# Substitutions in a nanobody against a phosphoesterase

The target was a phosphoesterase from unclassified Bacillota, possibly a single domain of it.

Target sequence: MKVNDMKLLILSDTHRSLGFAYDAIEKEHPDAVVHLGDHLTDAEDLSFACQEPDFYYVPGNCDYAPAVPQSLTLELDGVRIFVTHGHLYGVKRDLTALAGAAKDAGARLALFGHTHIQHLEERGGITLLNPGTAGRFGHSGYAVVEIKDGAFSCRLETDTE

Starting nanobody (each chain numbered sequentially): QVQLVESGGGLVQAGGSLRLSCAVSGRTFGIYYLGWFRQAPGKEREFVATIRATKGIKLYADSVKGRFTISRDTAKNMVFLQMNSLKIEDTALYYCAVSRFPNGAGWPSAEGYDYWGQGTQVTVSS

Backbone model:
Amino acid sequence: MKVNDMKLLILSDTHRSLGFAYDAIEKEHPDAVVHLGDHLTDAEDLSFACQEPDFYYVPGNCDYAPAVPQSLTLELDGVRIFVTHGHLYGVKRDLTALAGAAKDAGARLALFGHTHIQHLEERGGITLLNPGTAGRFGHSGYAVVEIKDGAFSCRLETDTE
Amino acid sequence: QVQLVESGGGLVQAGGSLRLSCAVSGRTFGIYYLGWFRQAPGKEREFVATIRATKGIKLYADSVKGRFTISRDTAKNMVFLQMNSLKIEDTALYYCAVSRFPNGAGWPSAEGYDYWGQGTQVTVSS
């Protein structure tokens, strides 16, 4: 039985275009959606349309949400995940500051967006994962994170039509 | 119809530890998130940590990550906050809260929490 198993759908940079994100939720049937920002209102709109998954989100550089933490640490079954949009860590230049913040949080996985470019990399024992943009762009994408038995796996998915 | 009673607050020196407890009673069905918030004098109530009632996913604010641990004892309907490496900035009235929203309600916003305890004071001295 999968009492502690969890499937996370990672979305970012939807920019008010929800069709692909909605389809991804229906396809993947996740336990939770993690939205990395740009825009938080997209995550809220999806949460009203899709009532089964939990929704967690952080603001992006285009979001004004002073009551919402800029970054969040998720933990399940000993797996810690650092969640951020990435703009405060300069992810368009390089990932060093992001990796440092994830290490300080004790995380084995860091989720970021902002660049609109899918990325999956292991650096110094930390997996750095960008789902890409789930908005209305060519080659929209998302990521899936599965947590099971104290471990996690990641995959990237792209709208190939 | 849900009652929350915090305990374990007190005076502690910086660098020290404290364990807060919250007893949850009454009509406890439909609780999705159980969490801790804090409010320092003159400041807005601030998210600290929350735990999802099922599957046990935990969320922590940046200000407390690595220092605080949320946990629960489901058999006893208790929620705990272990606070280590305490700083003067951690001084606040700490509230236990629960959310009965079925999706996303445990997101770190006080507006998503239905029931609140009276709070327990934590004071960190130099």
């Amino acid at each position: 039985m999968k009492v502690n198993d969890m499937k996370l759908l990672i979305l970012s940079d939807t920019h008010r275009s929800l069709g692909f994100a909605y389809d991804a939720i229906e396809k993947e049937h996740p336990d939770a959606v993690v939205h990395l920002g740009d825009h938080l209102t997209d995550a809220e709109d999806l949460s009203f349309a899709c009532q089964e998954p939990d929704f967690y989100y952080v603001p992006g550089n285009c979001d004004y949400a002073p009551a919402v933490p800029q970054s969040l640490t998720l933990e399940l079954d000993g797996v810690r995940i650092f969640v951020t949009h990435g703009h405060l860590y300069g992810v368009k230049r390089d990932l060093t500051a992001l990796a440092g913040a994830a290490k300080d949080a004790g995380a084995r996985l860091a989720l970021f967006g902002h660049t609109h470019i899918q990325h999956l990399e292991e650096r110094g024992g930390i997996t750095l994962l960008n789902p890409g943009t789930a908005g209305r762009f060519g080659h929209s994408g998302y990521a899936v994170v599965e947590i099971k038995d104290g471990a996690f796996s990641c995959r990237l998915e792209t709208d190939t039509e | 119809q849900v009652q929350l009673v915090e305990s374990g607050g007190g005076l502690v020196q910086a660098g020290g530890s404290l364990r807060l407890s919250c007893a949850v009673s009454g009509r406890t069905f439909g609780i999705y998130y159980l969490g801790w918030f804090r409010q320092a004098p003159g400041k807005e109530r601030e998210f600290v940590a929350t735990i999802r009632a099922t599957k046990g996913i935990k969320l922590y604010a940046d200000s407390v990550k690595g220092r605080f641990t949320i946990s629960r004892d489901t058999a006893k309907n208790m929620v705990f906050l272990q606070m280590n490496s305490l700083k003067i900035e951690d001084t606040a009235l700490y509230y236990c809260a629960v959310s009965r929203f079925p999706n996303g309600a445990g997101w770190p916003s006080a507006e998503g929490y239905d029931y609140w305890g009276q709070g327990t004071q934590v004071t960190v001295s130099s």

All structures and effects on binding described here were computed rather than measured.

## Step 1: I57M, L59K and W107Y

In the binder's CDR2, Ile57 lay against the target's Tyr56, Leu74 and Leu76, and Leu59 against Tyr56, Leu72 and Leu74. Trp107 in CDR3 touched target Tyr56, Tyr57, Val68 and Leu72.

Taken together, the substitutions appeared to strongly disfavor predicted binding. The variant could not be placed reliably, and the starting design was kept. Burying lysine's charge among hydrophobic residues may have been costly, although all three changes disturbed this patch.

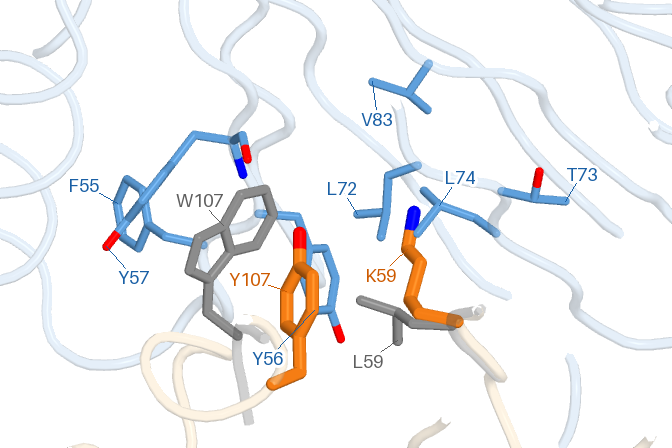
W107Y and L59K overlaid on the earlier pose near target Tyr56, Tyr57, Leu72 and Leu74, with old side chains gray, new ones orange and target residues blue. Only one of the repeated predictions is pictured each time, with dashes for its possible hydrogen bonds; the description keeps to bonds found in a majority of the models.

## Step 2: Y33N and N103H

Tyr33 in CDR1 hydrogen-bonded to the target's Asp54 and Tyr56 and packed against the latter. Asn103 in CDR3 hydrogen-bonded to the target backbone at Ser47 and Cys50.

Our model suggested that the pair had little effect on recognition, and it was not kept. Neither new residue held a steady contact. New hydrogen bonds from binder Tyr32 and Asp62 to target Asp54 and Ser71, respectively, may have compensated.

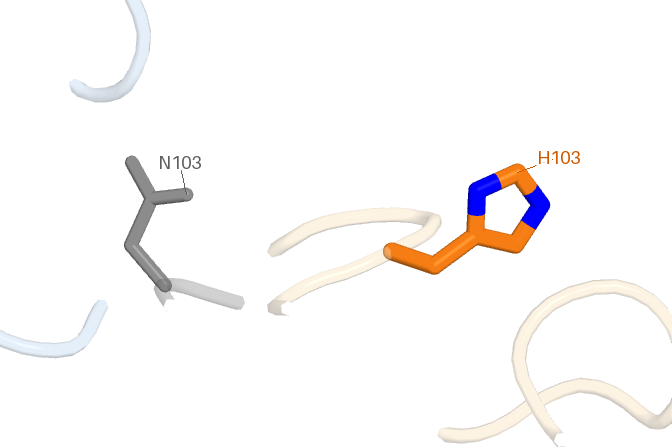
N103H with the old binder overlaid on the new pose and no target residue close enough to draw.

## Step 3: Y33N, K55Y and P108R

Y33N returned with two partners. Lys55 in CDR2 grazed the target's Asn4, Asp31 and Leu76, while Pro108 in CDR3 rested on target Pro69.

In terms of predicted binding, this fell far behind the best design so far, with no dependable pose. Since Y33N had been tolerated in step 2, suspicion fell on the lost charge at 55 or the new charge beside a nonpolar proline.

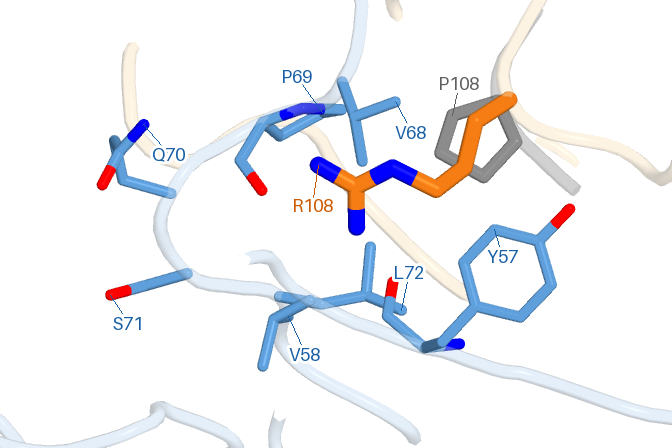
P108R overlaid on the earlier pose near target Tyr57, Val68 and Pro69.

## Step 4: A105R and W107F

The binder's Ala105 had no lasting contact, whereas Trp107 lay against the target's Tyr56, Tyr57, Val68 and Leu72.

Against the target, the pair made for a better predicted binder, and both substitutions were carried forward. Arg105 only brushed target Ser47 and Gln51, Phe107 had no steady partner, and binder Ile57 lost target Leu74. These contacts did not explain the gain.

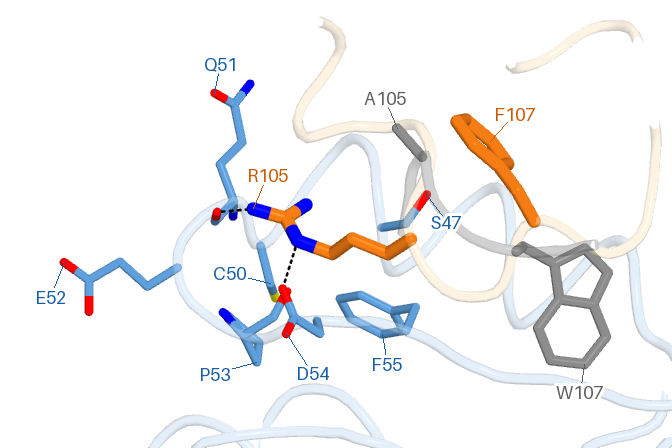
W107F and A105R near target Ser47, Gln51 and Asp54.

## Step 5: R52S, P108W and S109D

Arg52 in CDR2 formed a salt bridge with the target's Asp54. Pro108 touched target Val68 and Pro69, and Ser109 had no regular partner.

As a set, these appeared roughly neutral for predicted binding and were not kept. Ser52 hydrogen-bonded to Asp54, Trp108 hydrogen-bonded to target Tyr57 and covered Ala67 through Pro69, and Asp109 stayed free. Extra packing, including binder Lys55 against target Asp31 and Asp54, may have offset the lost salt bridge.

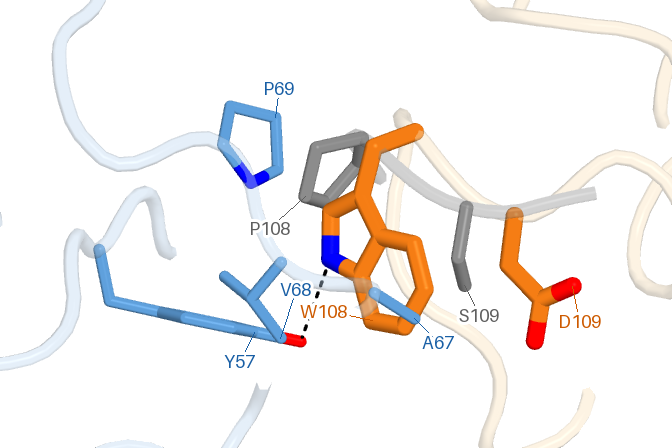
P108W and S109D near target Tyr57, Ala67, Val68 and Pro69.

## Step 6: I57M, L59Y and P108E

Binder Ile57 now touched the target's Met6, Tyr56 and Leu76, Leu59 touched Tyr56 and Leu74, and Pro108 sat on Val68 and Pro69.

Our model suggested that the trio severely hindered recognition, and it found no convincing pose. Tyrosine may have been too bulky for leucine's place, and glutamate would have suited the nonpolar Val68 and Pro69 poorly.

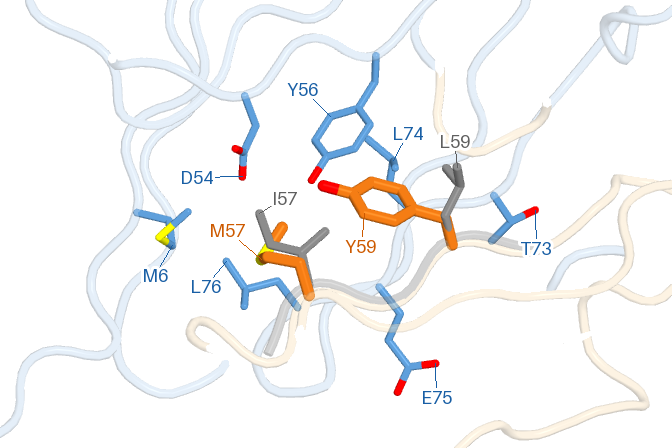
I57M and L59Y overlaid on the earlier pose near target Met6, Tyr56, Leu74 and Leu76.

## Step 7: I57Y, R105D and G106R

Ile57 nestled against the target's Met6, Tyr56 and Leu76. In CDR3, Arg105 skimmed target Ser47 and Gln51, and Gly106 had no stable contact.

For predicted binding, this was a large step backward, leaving no trustworthy pose. A large ring may not have fitted isoleucine's niche, but reversing one CDR3 charge and replacing a flexible glycine could also have mattered.

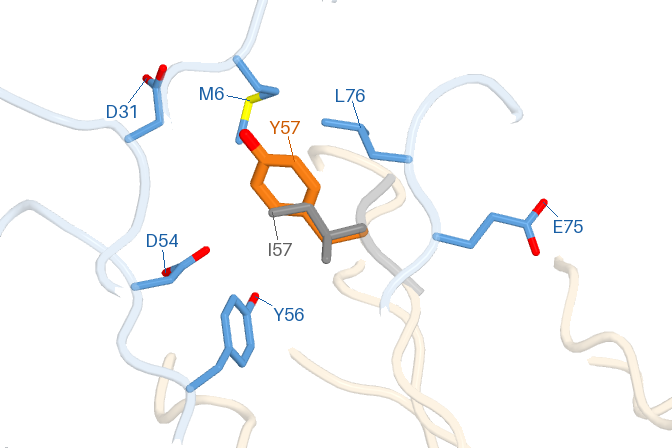
I57Y overlaid on the earlier pose near target Met6, Tyr56 and Leu76.

## Step 8: L59D and S109Y

Leu59 packed against the target's Tyr56 and Leu74, while Ser109 made no consistent contact.

The pair made for a far worse predicted binder, which could not be docked with confidence. L59D was the likelier cause, because aspartate would have had to shed its water against a hydrophobic surface that offered no countercharge.

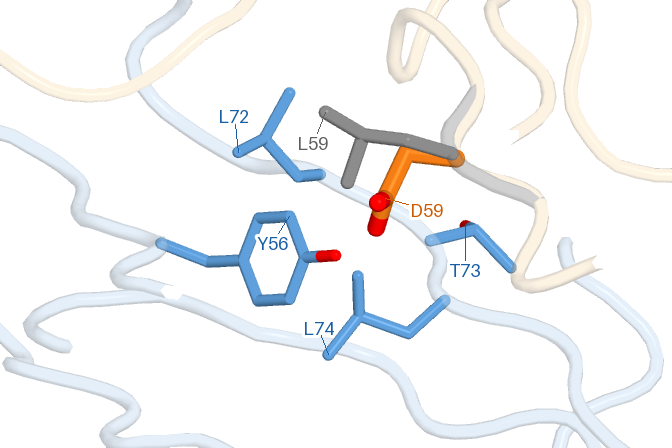
L59D overlaid on the earlier pose near target Tyr56, Leu72 and Leu74.

## Step 9: K55R and P108Y

Lys55 leaned on the target's Met6, and Pro108 on Val68 and Pro69.

Together, these appeared to favor predicted binding, and both joined the best design so far. Arg55 kept Met6, formed a salt bridge with target Asp54 and hydrogen-bonded to the backbone of Asp31 and Glu52. Tyr108 extended its packing to target Tyr57 and Ala67. Arginine's multiple hydrogen-bond donors and tyrosine's broad ring could each have contributed.

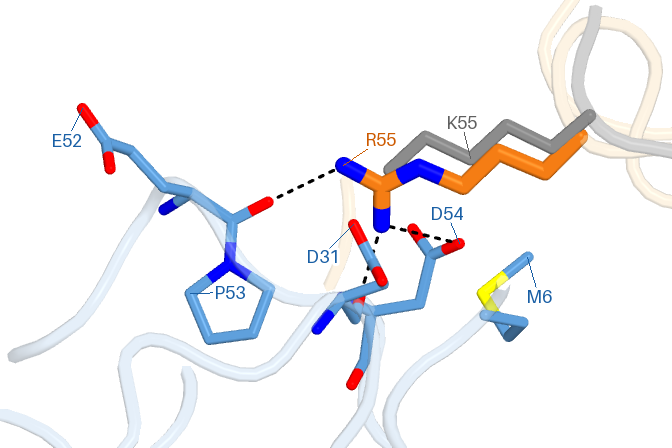
K55R near target Met6, Asp31, Glu52 and Asp54.

## Step 10: R55S, L59Y and F107W

Arg55 held its new network around the target's Asp31 and Asp54. Leu59 touched target Tyr56 and Leu74, and Phe107 now touched Tyr56 and Leu72.

Our model suggested that recognition suffered greatly, and no reliable pose emerged. Serine lacked arginine's reach and charge, L59Y had featured in an earlier loss, and F107W undid part of step 4, so the blame could not be assigned.

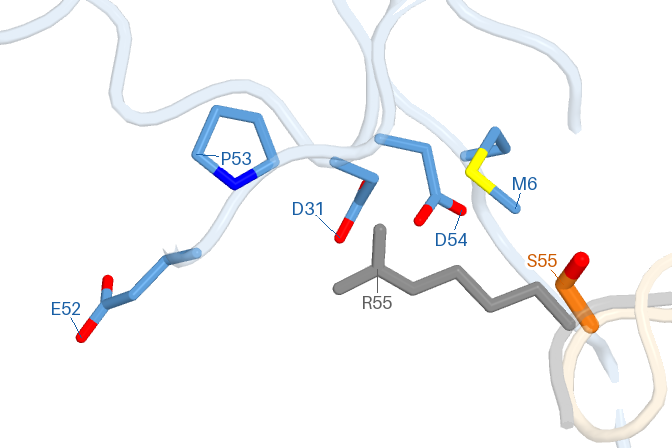
R55S overlaid on the earlier pose near target Met6, Asp31 and Asp54.

## Step 11: R55H, G56F and L59Y

All three lay in CDR2. Arg55 paired with the target's Asp54, Gly56 grazed Glu75 and Leu76, and Leu59 rested on Tyr56 and Leu74.

In predicted binding, the variant dropped far below the best design so far, and its pose was uncertain. Histidine, shorter and mostly neutral, probably could not stand in for arginine, and the other two rings may have crowded the loop.

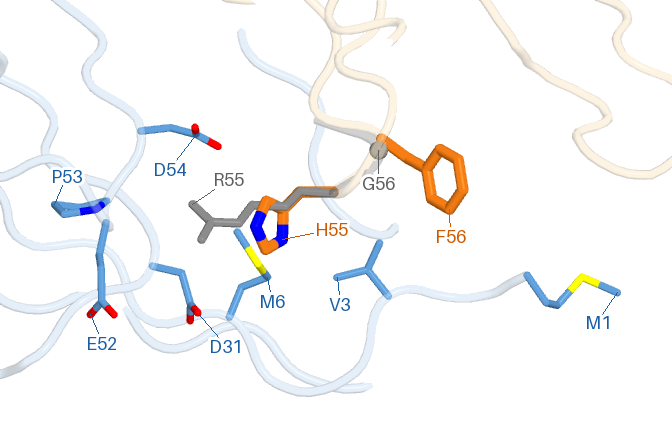
R55H and G56F near target Met6, Asp31 and Asp54.

## Step 12: F101H, N103I and Y113Q

None of these three CDR3 residues had a steady target contact at this point.

The trio made for a better predicted binder and was carried forward. Ile103 packed against Phe48 on a target helix, while His101 and Gln113 stayed unengaged and Arg55 lost its hydrogen bond to the backbone of target Asp31. The new hydrophobic contact was a plausible source of the gain, though it was never isolated.

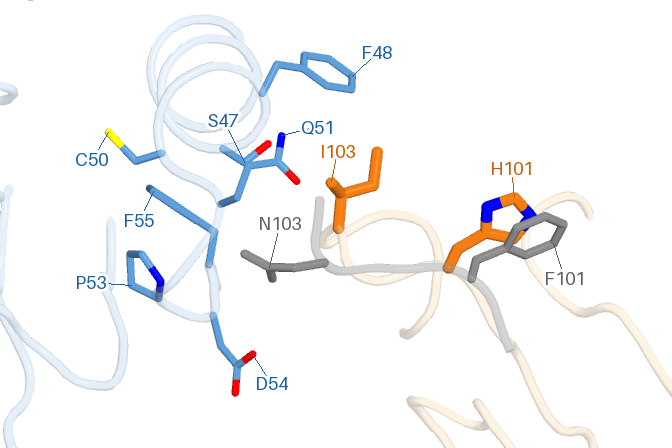
N103I and F101H near target Ser47, Phe48 and Gln51.

## Step 13: R52G and I57P

Arg52 was salt-bridged to the target's Asp54, and Ile57 lay against Tyr56 and Leu76.

Jointly, these appeared to heavily disfavor predicted binding. Gly52 made no lasting contact, Pro57 kept only Leu76, and Arg55 also lost its salt bridge to Asp54. New hydrogen bonds from binder Tyr33 and Gly104 did not compensate. Glycine and proline may have distorted CDR2, besides leaving Asp54 without a charged partner.

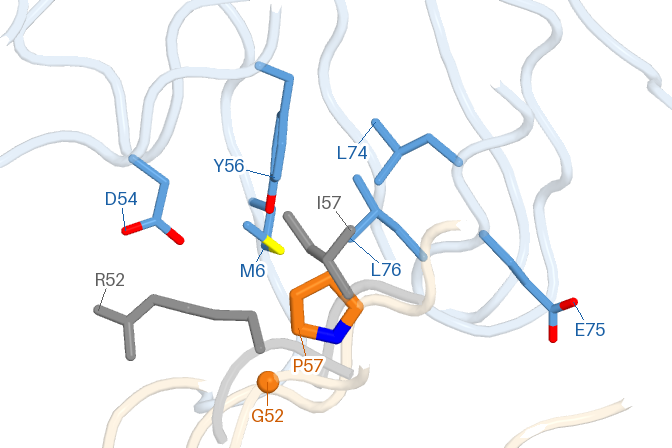
I57P and R52G near target Asp54, Tyr56 and Leu76.

## Step 14: R52N, R55Y and K58N

Both arginines formed salt bridges with the target's Asp54, and Arg55 formed another with Asp31. Lys58 packed against target Glu75 and shared a backbone hydrogen bond with it.

Our model suggested that the trio greatly hindered recognition. The nanobody adopted a different pose, with both asparagines disengaged and Tyr55 against target Tyr57, Val68, Pro69 and Leu72. Removing three positive charges facing acidic residues probably undermined the original arrangement.

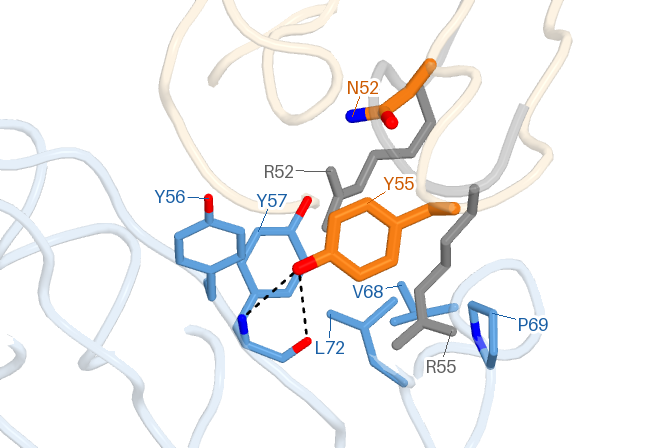
R55Y and R52N near target Tyr57, Val68, Pro69 and Leu72, with the old binder overlaid on the new pose.

## Step 15: Y32R, R52H and G106S

Tyr32 in CDR1 only grazed the target's Asp54, Arg52 was salt-bridged to it, and Gly106 had no regular partner.

In terms of predicted binding, this improved on the best design so far, and all three were kept. Arg32 took over the Asp54 salt bridge from Arg52 and Arg55, with His52 only brushing that residue. Ser106 packed against target Tyr57 and made a backbone hydrogen bond to it, while binder Tyr33 gained hydrogen bonds to Asp54 and Tyr56. Asp54 apparently accepted a positive partner from either loop.

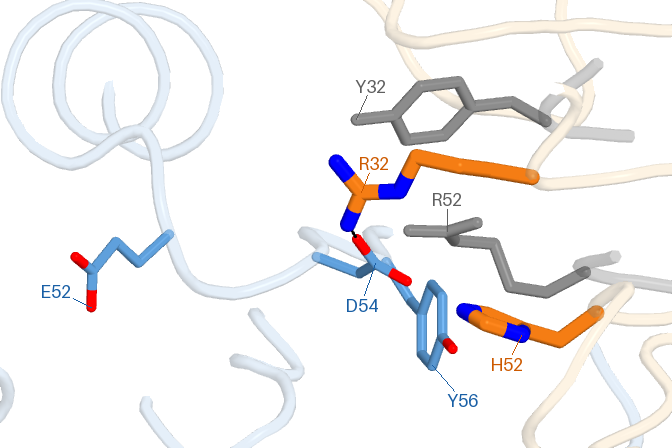
R52H and Y32R near target Glu52, Asp54 and Tyr56.

## Step 16: R55K, H101F and S106G

Each substitution restored a starting residue. Arg55 packed against the target's Met6 and Asp31 and salt-bridged the latter, His101 skimmed Gln51, and Ser106 engaged Tyr57.

The reversions made for a worse predicted binder and were dropped. Lys55 kept Met6 and the salt bridge, but Phe101 and Gly106 had no steady contacts, and the binder's framework Phe47 lost target Leu72. Reduced packing may have been responsible, even though binder Gly104 picked up a backbone hydrogen bond to target Tyr57.

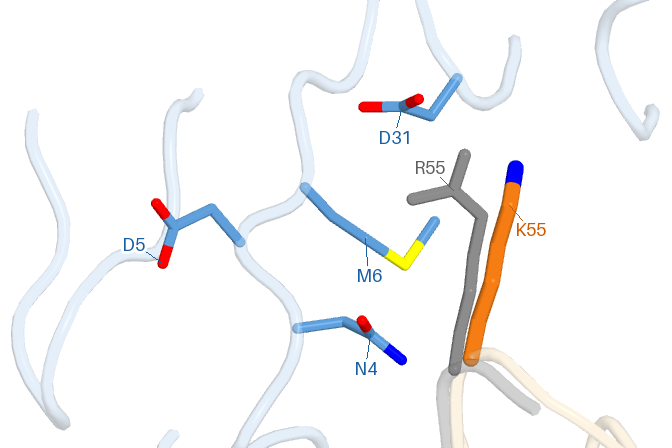
R55K near target Met6 and Asp31.

## Step 17: R55Y and R105T

Arg55 was paired with the target's Asp31, whereas Arg105 lightly touched Ser47 and Tyr57.

Taken together, these appeared to sharply disfavor predicted binding, and no credible pose remained. Losing the Asp31 salt bridge was the likelier cause, since every variant with an uncharged residue at 55 had fared badly, albeit alongside other changes.

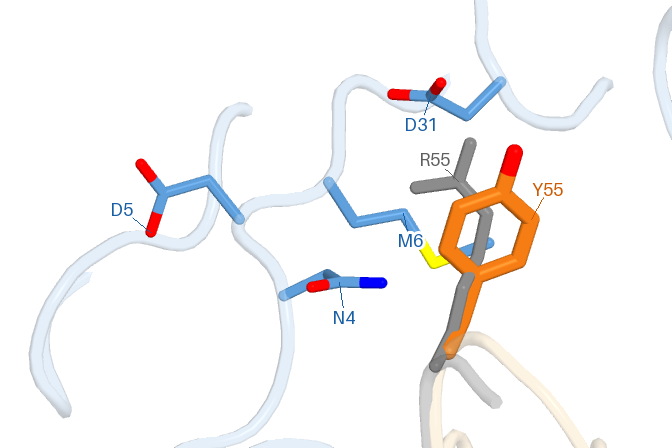
R55Y near target Asn4, Asp5, Met6 and Asp31.

## Step 18: R32N, G56W and L59H

Arg32 supplied the salt bridge to the target's Asp54, Gly56 grazed Glu75 and Leu76, and Leu59 packed against Tyr56 and Leu74.

Our model suggested that the trio badly hindered recognition, with no secure pose. It removed a charge pair, added bulk to CDR2 and put a polar ring on the hydrophobic patch, any of which might have sufficed.

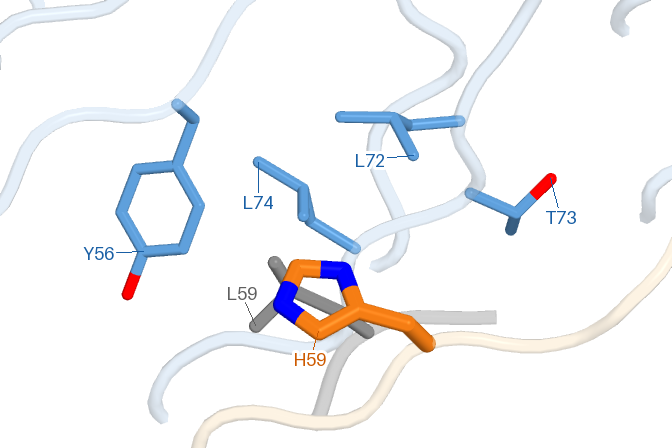
L59H near target Tyr56, Leu72 and Leu74.

## What the target wanted from a binder

The best design overall came from step 15 and combined the substitutions of steps 4, 9, 12 and 15. It had a confidently modelled interface and was predicted to bind far better than the starting nanobody.

Final sequence: QVQLVESGGGLVQAGGSLRLSCAVSGRTFGIRYLGWFRQAPGKEREFVATIHATRGIKLYADSVKGRFTISRDTAKNMVFLQMNSLKIEDTALYYCAVSRHPIGRSFYSAEGQDYWGQGTQVTVSS

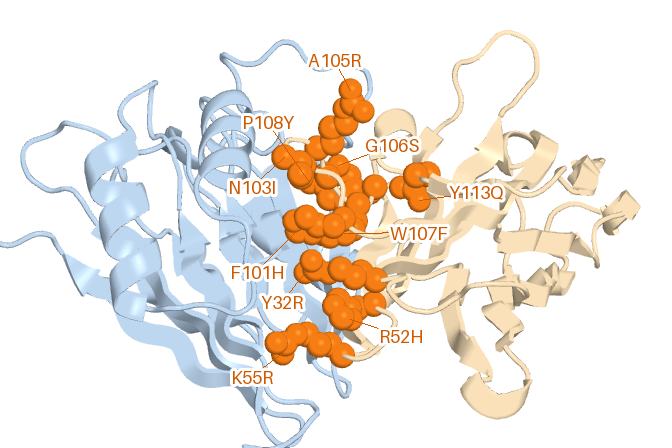
The final complex, with the target pale blue, the binder pale orange and side chains that differ from the start as orange spheres.

The predictions favored keeping binder Ile57 and Leu59 on the hydrophobic strand surface formed by target Met6, Tyr56, Leu74 and Leu76. Every variant that replaced either did far worse, though neither was changed alone. Alongside them, binder Lys58, Tyr60 and Asp62 made backbone hydrogen bonds to target Glu75, Thr73 and Ser71, respectively.

They also favored positive partners for the target's Asp31 and Asp54, supplied by Arg55 and Arg32, with Tyr33 adding hydrogen bonds. In CDR3, the preferred design had a hydrophobic residue at 103 against target Phe48, serine at 106 against Tyr57, phenylalanine at 107 against Asp54, and an aromatic ring at 108 against Tyr56, Pro69 and Leu72.

The changes to avoid, judging from these combined substitutions, were charged or aromatic residues at binder position 59, replacement of Ile57, bulky rings in place of Gly56, loss of the positive charge at 55, and a charge at 108.